The target was a bacterial four-helix bundle protein.

Target sequence: MLKNYKELKVWQKAYQLCIAIYKVTKHFPNEERYGLTSQIRRSAVSVPSNIAEGYGRKTTQEYMHSLYIAYGSHCELETQIMLSKDLGYIKAEDFNDLQGWIAEVERMLKALITSLQKKHLNP

Starting minibinder sequence: MSELERAIEDLEEAIEVAKELIKTAESEEDRKEFKSLLRKLKKALKLVKKAGREEKYGNPDDPNSEGYRLIRKAAEIADEVFALRVVFNR

A model of the two together, with the target as the first chain:
Amino acid sequence: MLKNYKELKVWQKAYQLCIAIYKVTKHFPNEERYGLTSQIRRSAVSVPSNIAEGYGRKTTQEYMHSLYIAYGSHCELETQIMLSKDLGYIKAEDFNDLQGWIAEVERMLKALITSLQKKHLNP
Amino acid sequence: MSELERAIEDLEEAIEVAKELIKTAESEEDRKEFKSLLRKLKKALKLVKKAGREEKYGNPDDPNSEGYRLIRKAAEIADEVFALRVVFNR
């Protein structure tokens, strides 16, 4: 039996991604400190935070709601990373690594939401 | 960590998760499903390892290679198993 959200693979991957985002954005231009850098970090933190919060919810529907919020934040993060690359803030090698990790977390979130939807519809 | 290394680690973990799902399954229908997934995971792990050591699969980190395609398919199976763990053990 899973004892807390730290045992969730998707949470672990989202948490690692968040750390990678902080490392990459550390080198963004200072003019972005309160702009894109802050926005990206907020989106990145929101993903594992909402996964953890949802795990603590009582019902499947409440859990799915939190996961949809995490998924939305994840899409926002991907958009912001694509923009950062196009603006020249992220080296190609770092972008390719982040893109792979972003895709991984997206797949895991989708798989989890889909499984919960199936359980909710077929109790 | 490379795409290959991550895939192998995730597949190995998913195999252990599938074994636990089989052990704790409450219905024969669920147990049969989990056993099928375990077989798919073991096959996927063998293929991913083979793709890492044989040139005909290309560079596993190259999105256009057969190796990359195999890794992505394997990841989908692992993702399903991780999701089922949450559904059945939450």
């Amino acid at each position: 039996m899973l004892k807390n959200y730290k045992e969730l693979k998707v949470w672990q991957k989202a948490y690692q991604l968040c750390i990678a985002i902080y490392k990459v954005t550390k080198h963004f231009p200072n003019e972005e400190r309160y702009g894109l850098t802050s926005q990206i970090r907020r989106s990145a933190v929101s993903v594992p935070s909402n996964i953890a919060e949802g795990y603590g919810r009582k019902t499947t529907q409440e859990y799915m709601h939190s996961l949809y919020i995490a998924y939305g934040s994840h899409c926002e993060l991907e958009t912001q990373i694509m923009l950062s690359k196009d603006l020249g803030y992220i080296k190609a090698e770092d972008f390719n690594d982040l893109q792979g990790w972003i895709a991984e977390v997206e797949r895991m979130l989708k798989a989890l939401i889909t499984s919960l939807q199936k359980k909710h519809l077929n109790p | 960590m490379s795409e290959l290394e991550r895939a192998i680690e995730d597949l190995e973990e998913a195999i252990e998760v599938a074994k636990e799902l089989i052990k704790t399954a409450e219905s024969e229908e669920d147990r049969k499903e989990f056993k099928s997934l375990l077989r798919k995971l073991k096959k996927a792990l063998k293929l991913v390892k083979k793709a890492g050591r044989e040139e005909k699969y290309g560079n596993p980190d190259d999105p256009n290679s057969e190796g990359y395609r195999l890794i992505r398919k394997a990841a989908e199976i692992a993702d399903e198993v991780f999701a089922l763990r949450v559904v059945f053990n939450r």

All structures and binding outcomes below were predicted by computation, and none was measured.

In step 1, Arg6→Lys + Asp79→Asn greatly reduced predicted binding relative to the starting design, which remained the template. Arg6, in the binder's first helix, had rested against target Trp101, and Asp79, in its third, had formed a salt bridge with target Arg107. The variant could not be placed reliably. Neutral asparagine cannot supply that charge pairing, although the shorter lysine may also have contributed.

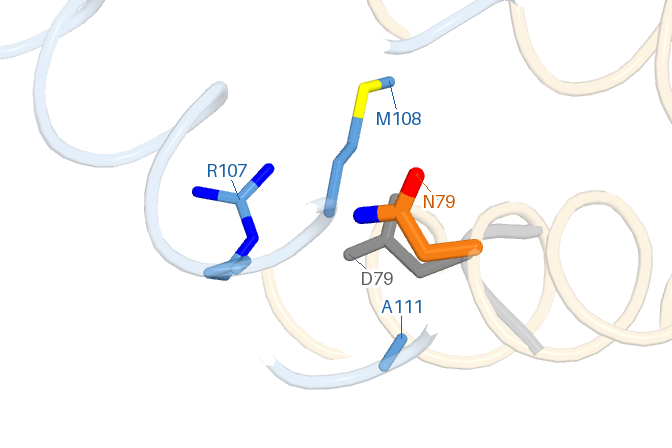
Asp79→Asn near target Arg107, Met108 and Ala111, overlaid on the template's pose, with the old side chain gray, the new one orange and target residues blue. In every panel, a dashed line is a polar contact in that particular model; only those that persist from model to model count as bonds in the text.

Step 2 introduced Asp10→Tyr + Val87→Asn, and the modelled interface deteriorated sharply. Tyr10 lay against target Met108 but gave up the aspartate's salt bridges to target Lys9 and Lys13. In helix 3, Val87 had packed against target Ser115, Leu116 and Lys119; asparagine hydrogen-bonded to Ser115 and kept Lys119 but left Leu116. The new contacts apparently did not make up for the lost charge pairing and nonpolar packing.

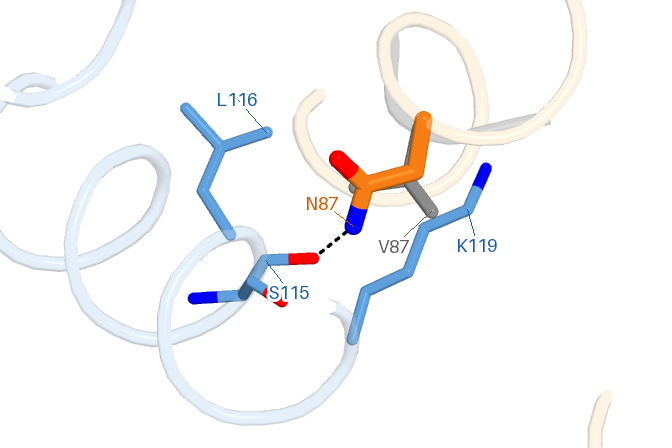
Val87→Asn beside target Ser115, Leu116 and Lys119.

With Arg72→Gln + Val86→Tyr, step 3 ranked lower than the template. Glutamine removed a positive charge from beside target Arg107. Tyr86 kept the valine's contacts with target Leu8, Tyr63 and Leu112 and also reached Leu2, Tyr55 and Leu116, while binder Arg90 stopped packing against Tyr55. The large ring may have crowded its neighbour, so broader contact was not necessarily a better fit.

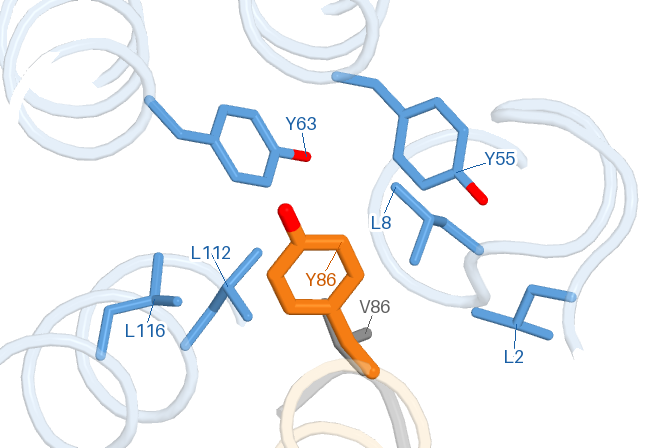
Val86→Tyr among target Leu2, Leu8, Tyr55, Tyr63, Leu112 and Leu116.

Step 4, Ile77→Leu + Phe88→Leu, ranked far lower and gave no dependable binding pose. Neither of these helix 3 residues had touched the target consistently, so the contacts did not explain the result.

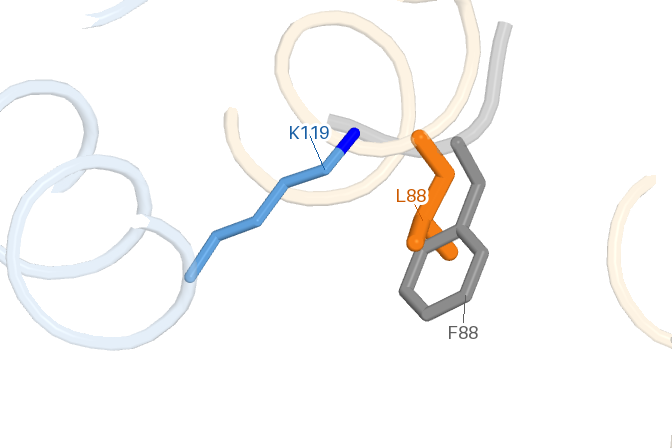
Phe88→Leu near target Lys119, overlaid on the template's pose.

Predicted binding was strongly reduced by Glu13→Asp + Phe82→Trp in step 5, and the binder's position became uncertain. Both original residues had packed against target Lys9, with Glu13 adding a salt bridge from helix 1 and Phe82 reaching target Met108 from helix 3. Aspartate may have been too short, or tryptophan too bulky, for this shared site.

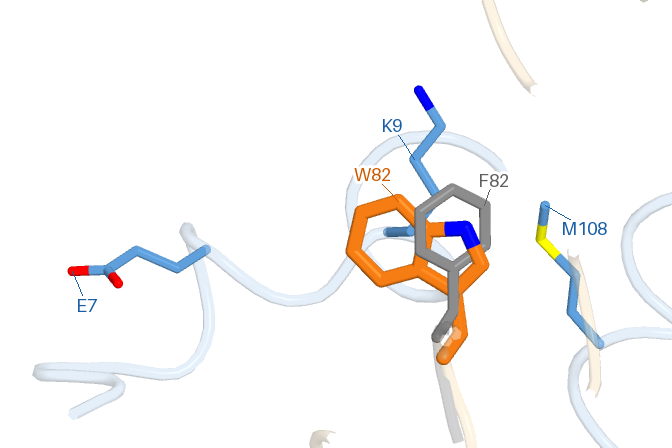
Phe82→Trp near target Glu7, Lys9 and Met108, overlaid on the template's pose.

Step 6 combined Asp10→Gln + Phe82→Ala and ranked far below the template, without a well-defined complex. Glutamine removed the charge that had paired with target Lys9 and Lys13, and alanine removed the ring that had covered Lys9 and Met108. Either loss could plausibly have unsettled this patch.

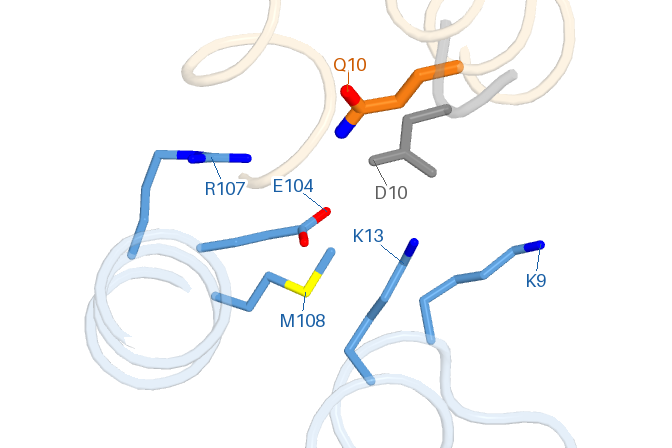
Asp10→Gln near target Lys9, Lys13, Glu104, Arg107 and Met108.

In step 7, Arg6→Lys + Asp10→Val markedly reduced predicted binding, again leaving the pose unresolved. These residues sat a turn apart in helix 1, facing target Trp101 and the Lys9/Lys13 pair, respectively. Valine cannot form salt bridges and favors helices only weakly, while lysine lacks the flat guanidinium group with which arginine can lie against an aromatic ring.

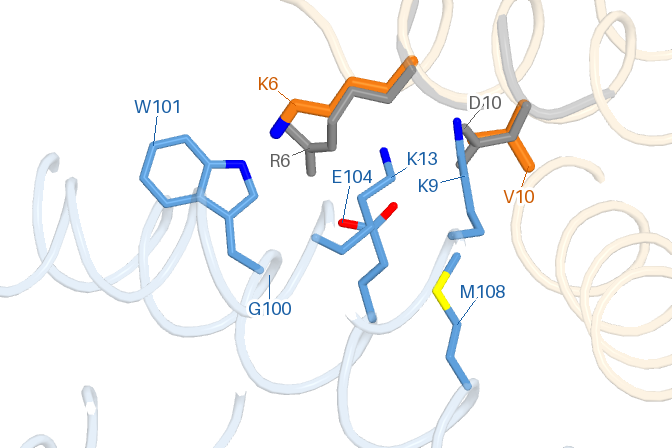
Arg6→Lys + Asp10→Val near target Lys9, Lys13, Trp101 and Glu104, overlaid on the template's pose.

The mutations of step 8, Phe82→Tyr + Ala83→Thr + Arg85→Pro, ranked much lower, and no trustworthy pose emerged. The original residues had packed against target Lys9 and Met108, Ala111 and Leu112, and Leu2, respectively. Proline probably distorted helix 3, though added bulk and polarity at the other two positions could also have interfered.

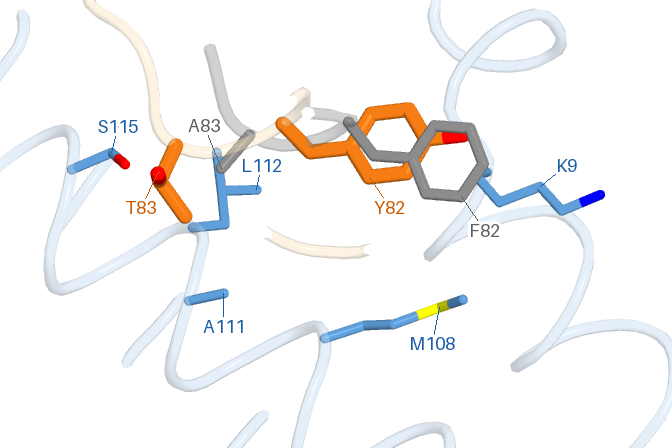
Phe82→Tyr + Ala83→Thr near target Lys9, Met108, Ala111 and Leu112, overlaid on the template's pose.

Step 9 tested Pro60→Val + Ala75→Thr. Predicted binding was improved, and this variant became the template. Binder loop position 60 stayed clear of the target, and Thr75 in helix 3 only grazed target Arg107, as alanine had. Elsewhere, binder Glu20 gained a hydrogen bond to the backbone of target Met1, while binder Val86 and Arg90 lost contact with target Tyr63 and Gly54, respectively. The benefit may have been indirect.

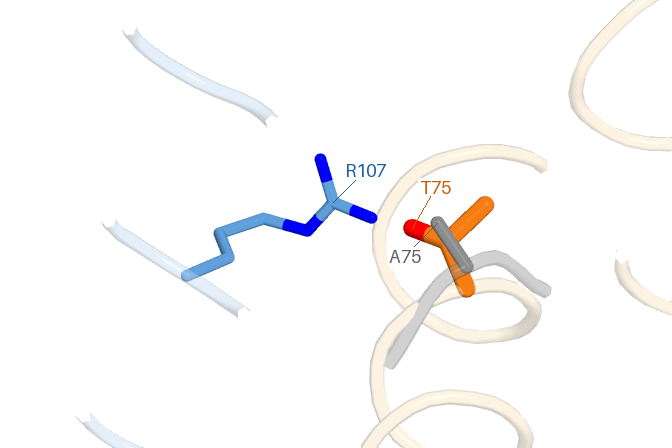
Ala75→Thr beside target Arg107.

Arg72→His + Glu80→Ile, in step 10, ranked lower, and the binder adopted a different pose. Arg72 had packed against target Arg107 despite their like charges, whereas histidine merely brushed target Lys9 and Lys13. Glu80, also in helix 3, had skimmed target Ala111, and isoleucine made only glancing contact with Ala111, Leu112 and Ser115. Neither replacement appeared to find a firm seat.

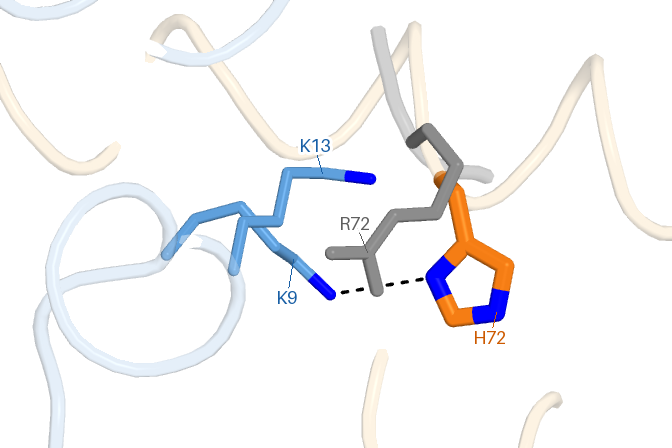
Arg72→His near target Lys9 and Lys13, with the template overlaid on the variant's pose.

The modelled interface improved with Glu55→Pro + Glu80→Lys + Asn89→Gln in step 11, and all three were carried forward. Near the end of helix 3, Gln89 retained the asparagine's packing against target Met1 and its backbone hydrogen bond with Leu2, and added a hydrogen bond to the Met1 backbone and packing against Leu2. Its extra reach was a plausible source of the gain, although it was not tested alone. Binder Pro55 lay in a loop without persistent target contact, Lys80 sat near the like-charged target Lys118, and binder Asp79 lost its salt bridge to target Arg107.

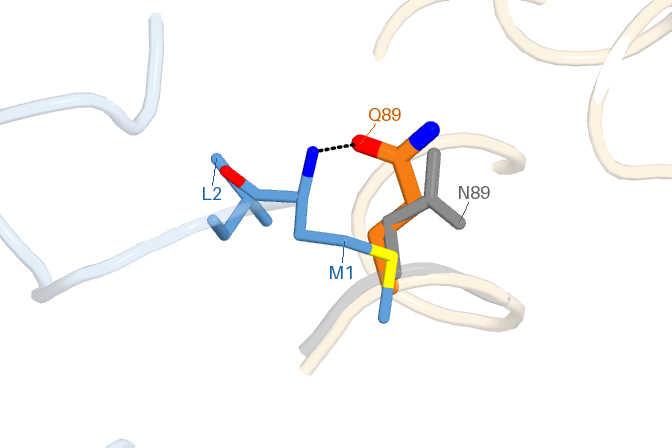
Asn89→Gln beside target Met1 and Leu2.

In step 12, Arg6→Glu + Leu84→Phe reduced predicted binding. In this template, Arg6 paired with target Glu104 and lay near target Lys13; glutamate exchanged these roles, pairing with Lys13 while facing the like charge of Glu104. Phe84 in helix 3 pressed against target Ser115, which leucine had scarcely reached. Binder Val86 regained target Tyr63, but both it and binder Gln89 stopped packing against target Leu2, which may have outweighed the gains.

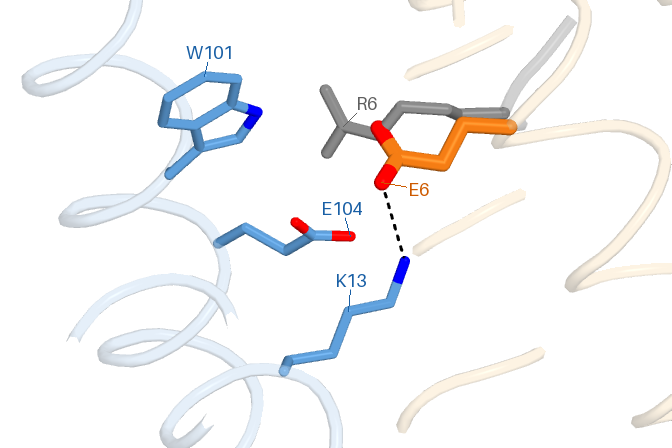
Arg6→Glu near target Lys13, Trp101 and Glu104.

Step 13, Val86→Ile + Gln89→Leu, ranked far lower, with no reliable placement of the binder. Val86 had nestled against target Leu2, Leu8 and Leu112, where even one more carbon might have been too much. Leucine at position 89 could not reproduce the glutamine side chain's hydrogen bond to the backbone of target Met1.

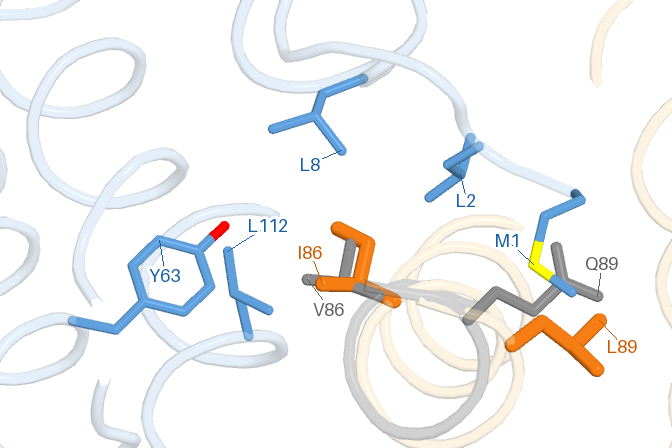
Val86→Ile + Gln89→Leu near target Met1, Leu2, Leu8, Tyr63 and Leu112.

After Leu84→Met + Arg85→Tyr in step 14, the modelled interface deteriorated substantially. Met84 touched target Ser115 as lightly as leucine had, and Tyr85 packed against target Leu2 as arginine had. These contacts did not account for the decline, though losing a positive charge near target Glu7 may have mattered.

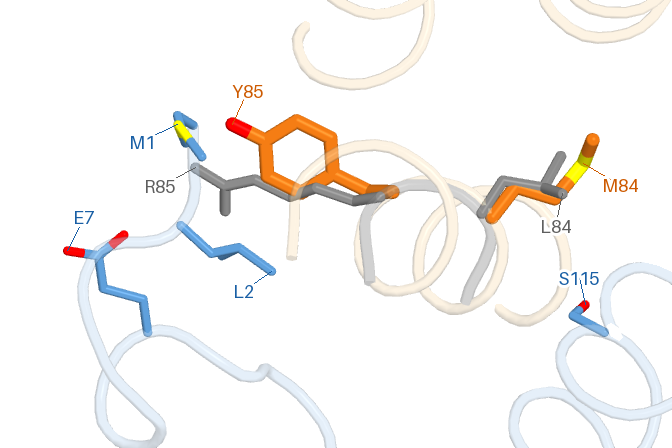
Leu84→Met + Arg85→Tyr near target Met1, Leu2, Glu7 and Ser115.

Step 15 introduced Glu3→Ala + Phe88→His, which ranked higher and yielded the new template. Glu3 in helix 1 had only brushed target Gly100, and Phe88 target Met1 and Lys119; neither replacement kept a steady contact. Elsewhere, binder Arg6 regained target Trp101, Asp79 its salt bridge with target Arg107, and Phe82 its packing against target Met108, although binder Gln89 lost its backbone-to-backbone bond with target Leu2. Smaller side chains at the margins may have let the helices settle, but size alone was no explanation, since leucine at position 88 had fared poorly in step 4.

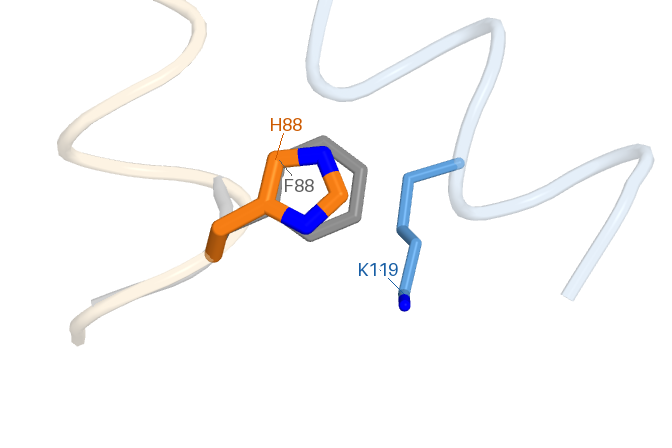
Phe88→His near target Lys119.

Predicted binding was greatly reduced in step 16 by Glu13→Leu + Phe82→Tyr. Leucine gave up the salt bridge to target Lys9 and hardly reached that residue. Tyr82 still lay against Lys9 but no longer against target Met108, perhaps because its hydroxyl suited that nonpolar surface poorly. Binder Arg85 also lost the salt bridge it made to target Glu7 in this template, and binder Gln89 a hydrogen bond to the target Leu2 backbone.

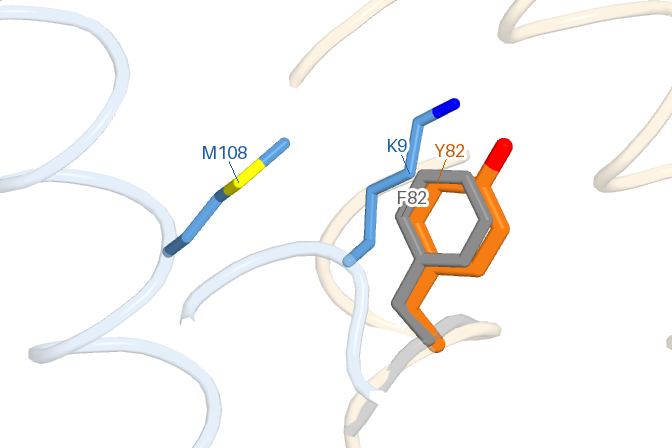
Phe82→Tyr beside target Lys9 and Met108.

In step 17, Thr75→Met + Gln89→Phe ranked below the template. Thr75 had by then formed a hydrogen bond with target Arg107, which methionine only grazed. Phe89 preserved the packing against target Met1 and Leu2 but not the hydrogen bonds to their backbone, suggesting that nonpolar contact was an incomplete substitute. Binder Arg6 also lost its pairing with target Glu104, and Phe82 its contact with target Met108.

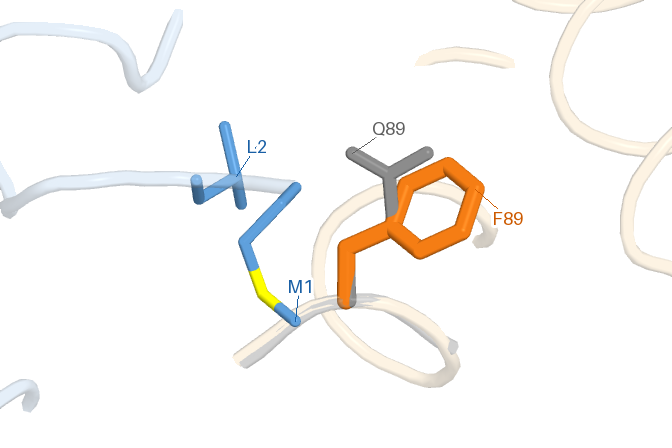
Gln89→Phe beside target Met1 and Leu2.

The modelled interface deteriorated severely with Asp10→Glu + Arg90→Glu in step 18. Arg90, the binder's C-terminal residue, had hydrogen-bonded to the backbone of target Tyr55 and Arg57 and packed against Tyr55 and Tyr63. Glutamate, which cannot donate such bonds to backbone carbonyls, made no lasting contact. Glu10 kept the salt bridge to target Lys13 but not to Lys9, suggesting that length mattered there as well as charge. The binder also lost contacts with target Met1, Trp101 and Met108.

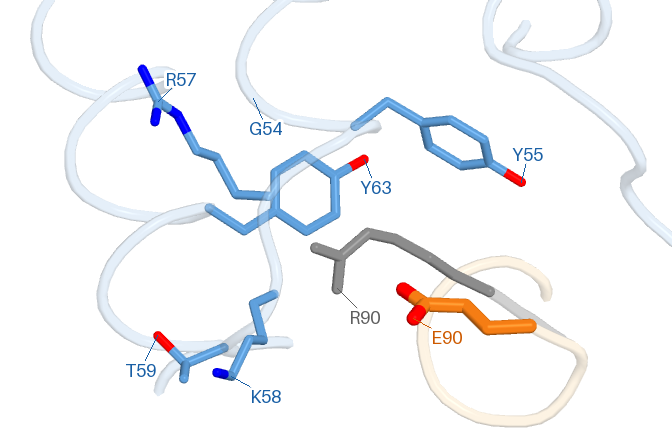
Arg90→Glu near target Gly54, Tyr55, Arg57 and Tyr63.

Step 19, Ala83→Ile + Arg90→Ile, ranked much lower, and the pose shifted. Ile83 added target Met108 to the alanine's contacts with Ala111 and Leu112. Ile90 abandoned the site around target Tyr55, Arg57 and Tyr63 and formed a backbone hydrogen bond with target Leu2. Contacts of binder Asp79 and Glu76 were rearranged, and binder Arg6 lost its pairing with target Glu104. Extra bulk beneath helix 3, loss of the terminal anchor, or both probably displaced the binder.

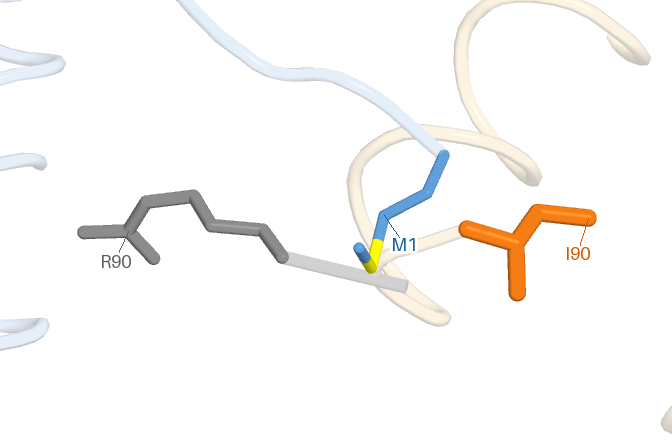
Arg90→Ile near target Met1, with the template overlaid on the variant's pose.

The best design was the template from step 15, carrying Glu3→Ala + Glu55→Pro + Pro60→Val + Ala75→Thr + Glu80→Lys + Phe88→His + Asn89→Gln. It ranked far higher than the starting design, and its interface was predicted with confidence.

Final sequence: MSALERAIEDLEEAIEVAKELIKTAESEEDRKEFKSLLRKLKKALKLVKKAGREPKYGNVDDPNSEGYRLIRKATEIADKVFALRVVHQR

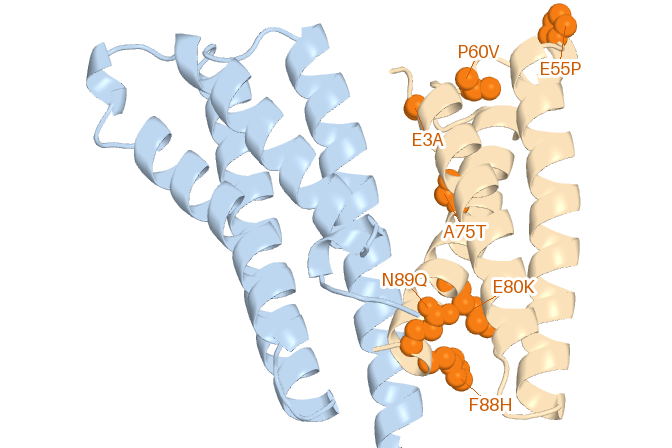
The final complex, with the target pale blue, the binder pale orange and side chains that differ from the starting design shown as orange spheres.

Because mutations were always made in groups, the preferences of individual positions remained inferences. In helix 1 of the binder, the predictions favored complementary charges: Asp10 against target Lys9 and Lys13, Glu13 against Lys9, and Arg6 against target Glu104 and Trp101, with Glu20 hydrogen-bonding to the target Met1 backbone. In helix 3, they favored binder Thr75 and Asp79 as polar partners for target Arg107, followed by closely fitted nonpolar residues: Phe82 on target Lys9 and Met108, Ala83 on target Ala111 and Leu112, Val86 on target Leu2 and Leu112, and Val87 on target Ser115, Leu116 and Lys119. Binder Arg85 bridged target Leu2 and Glu7. At the binder's C-terminus, long hydrogen-bond donors were preferred, with Gln89 engaging the backbone of target Met1 and Leu2, and Arg90 that of target Tyr55 and Arg57 while lying against Tyr55 and Tyr63.

The predictions disfavored variants that enlarged binder residues 83 or 86, replaced Phe82, altered the charge or reach of the helix 1 contacts, placed proline within helix 3, or removed the hydrogen-bond donors at positions 89 and 90. The favored designs kept the central contact residues intact and refined the positions around them.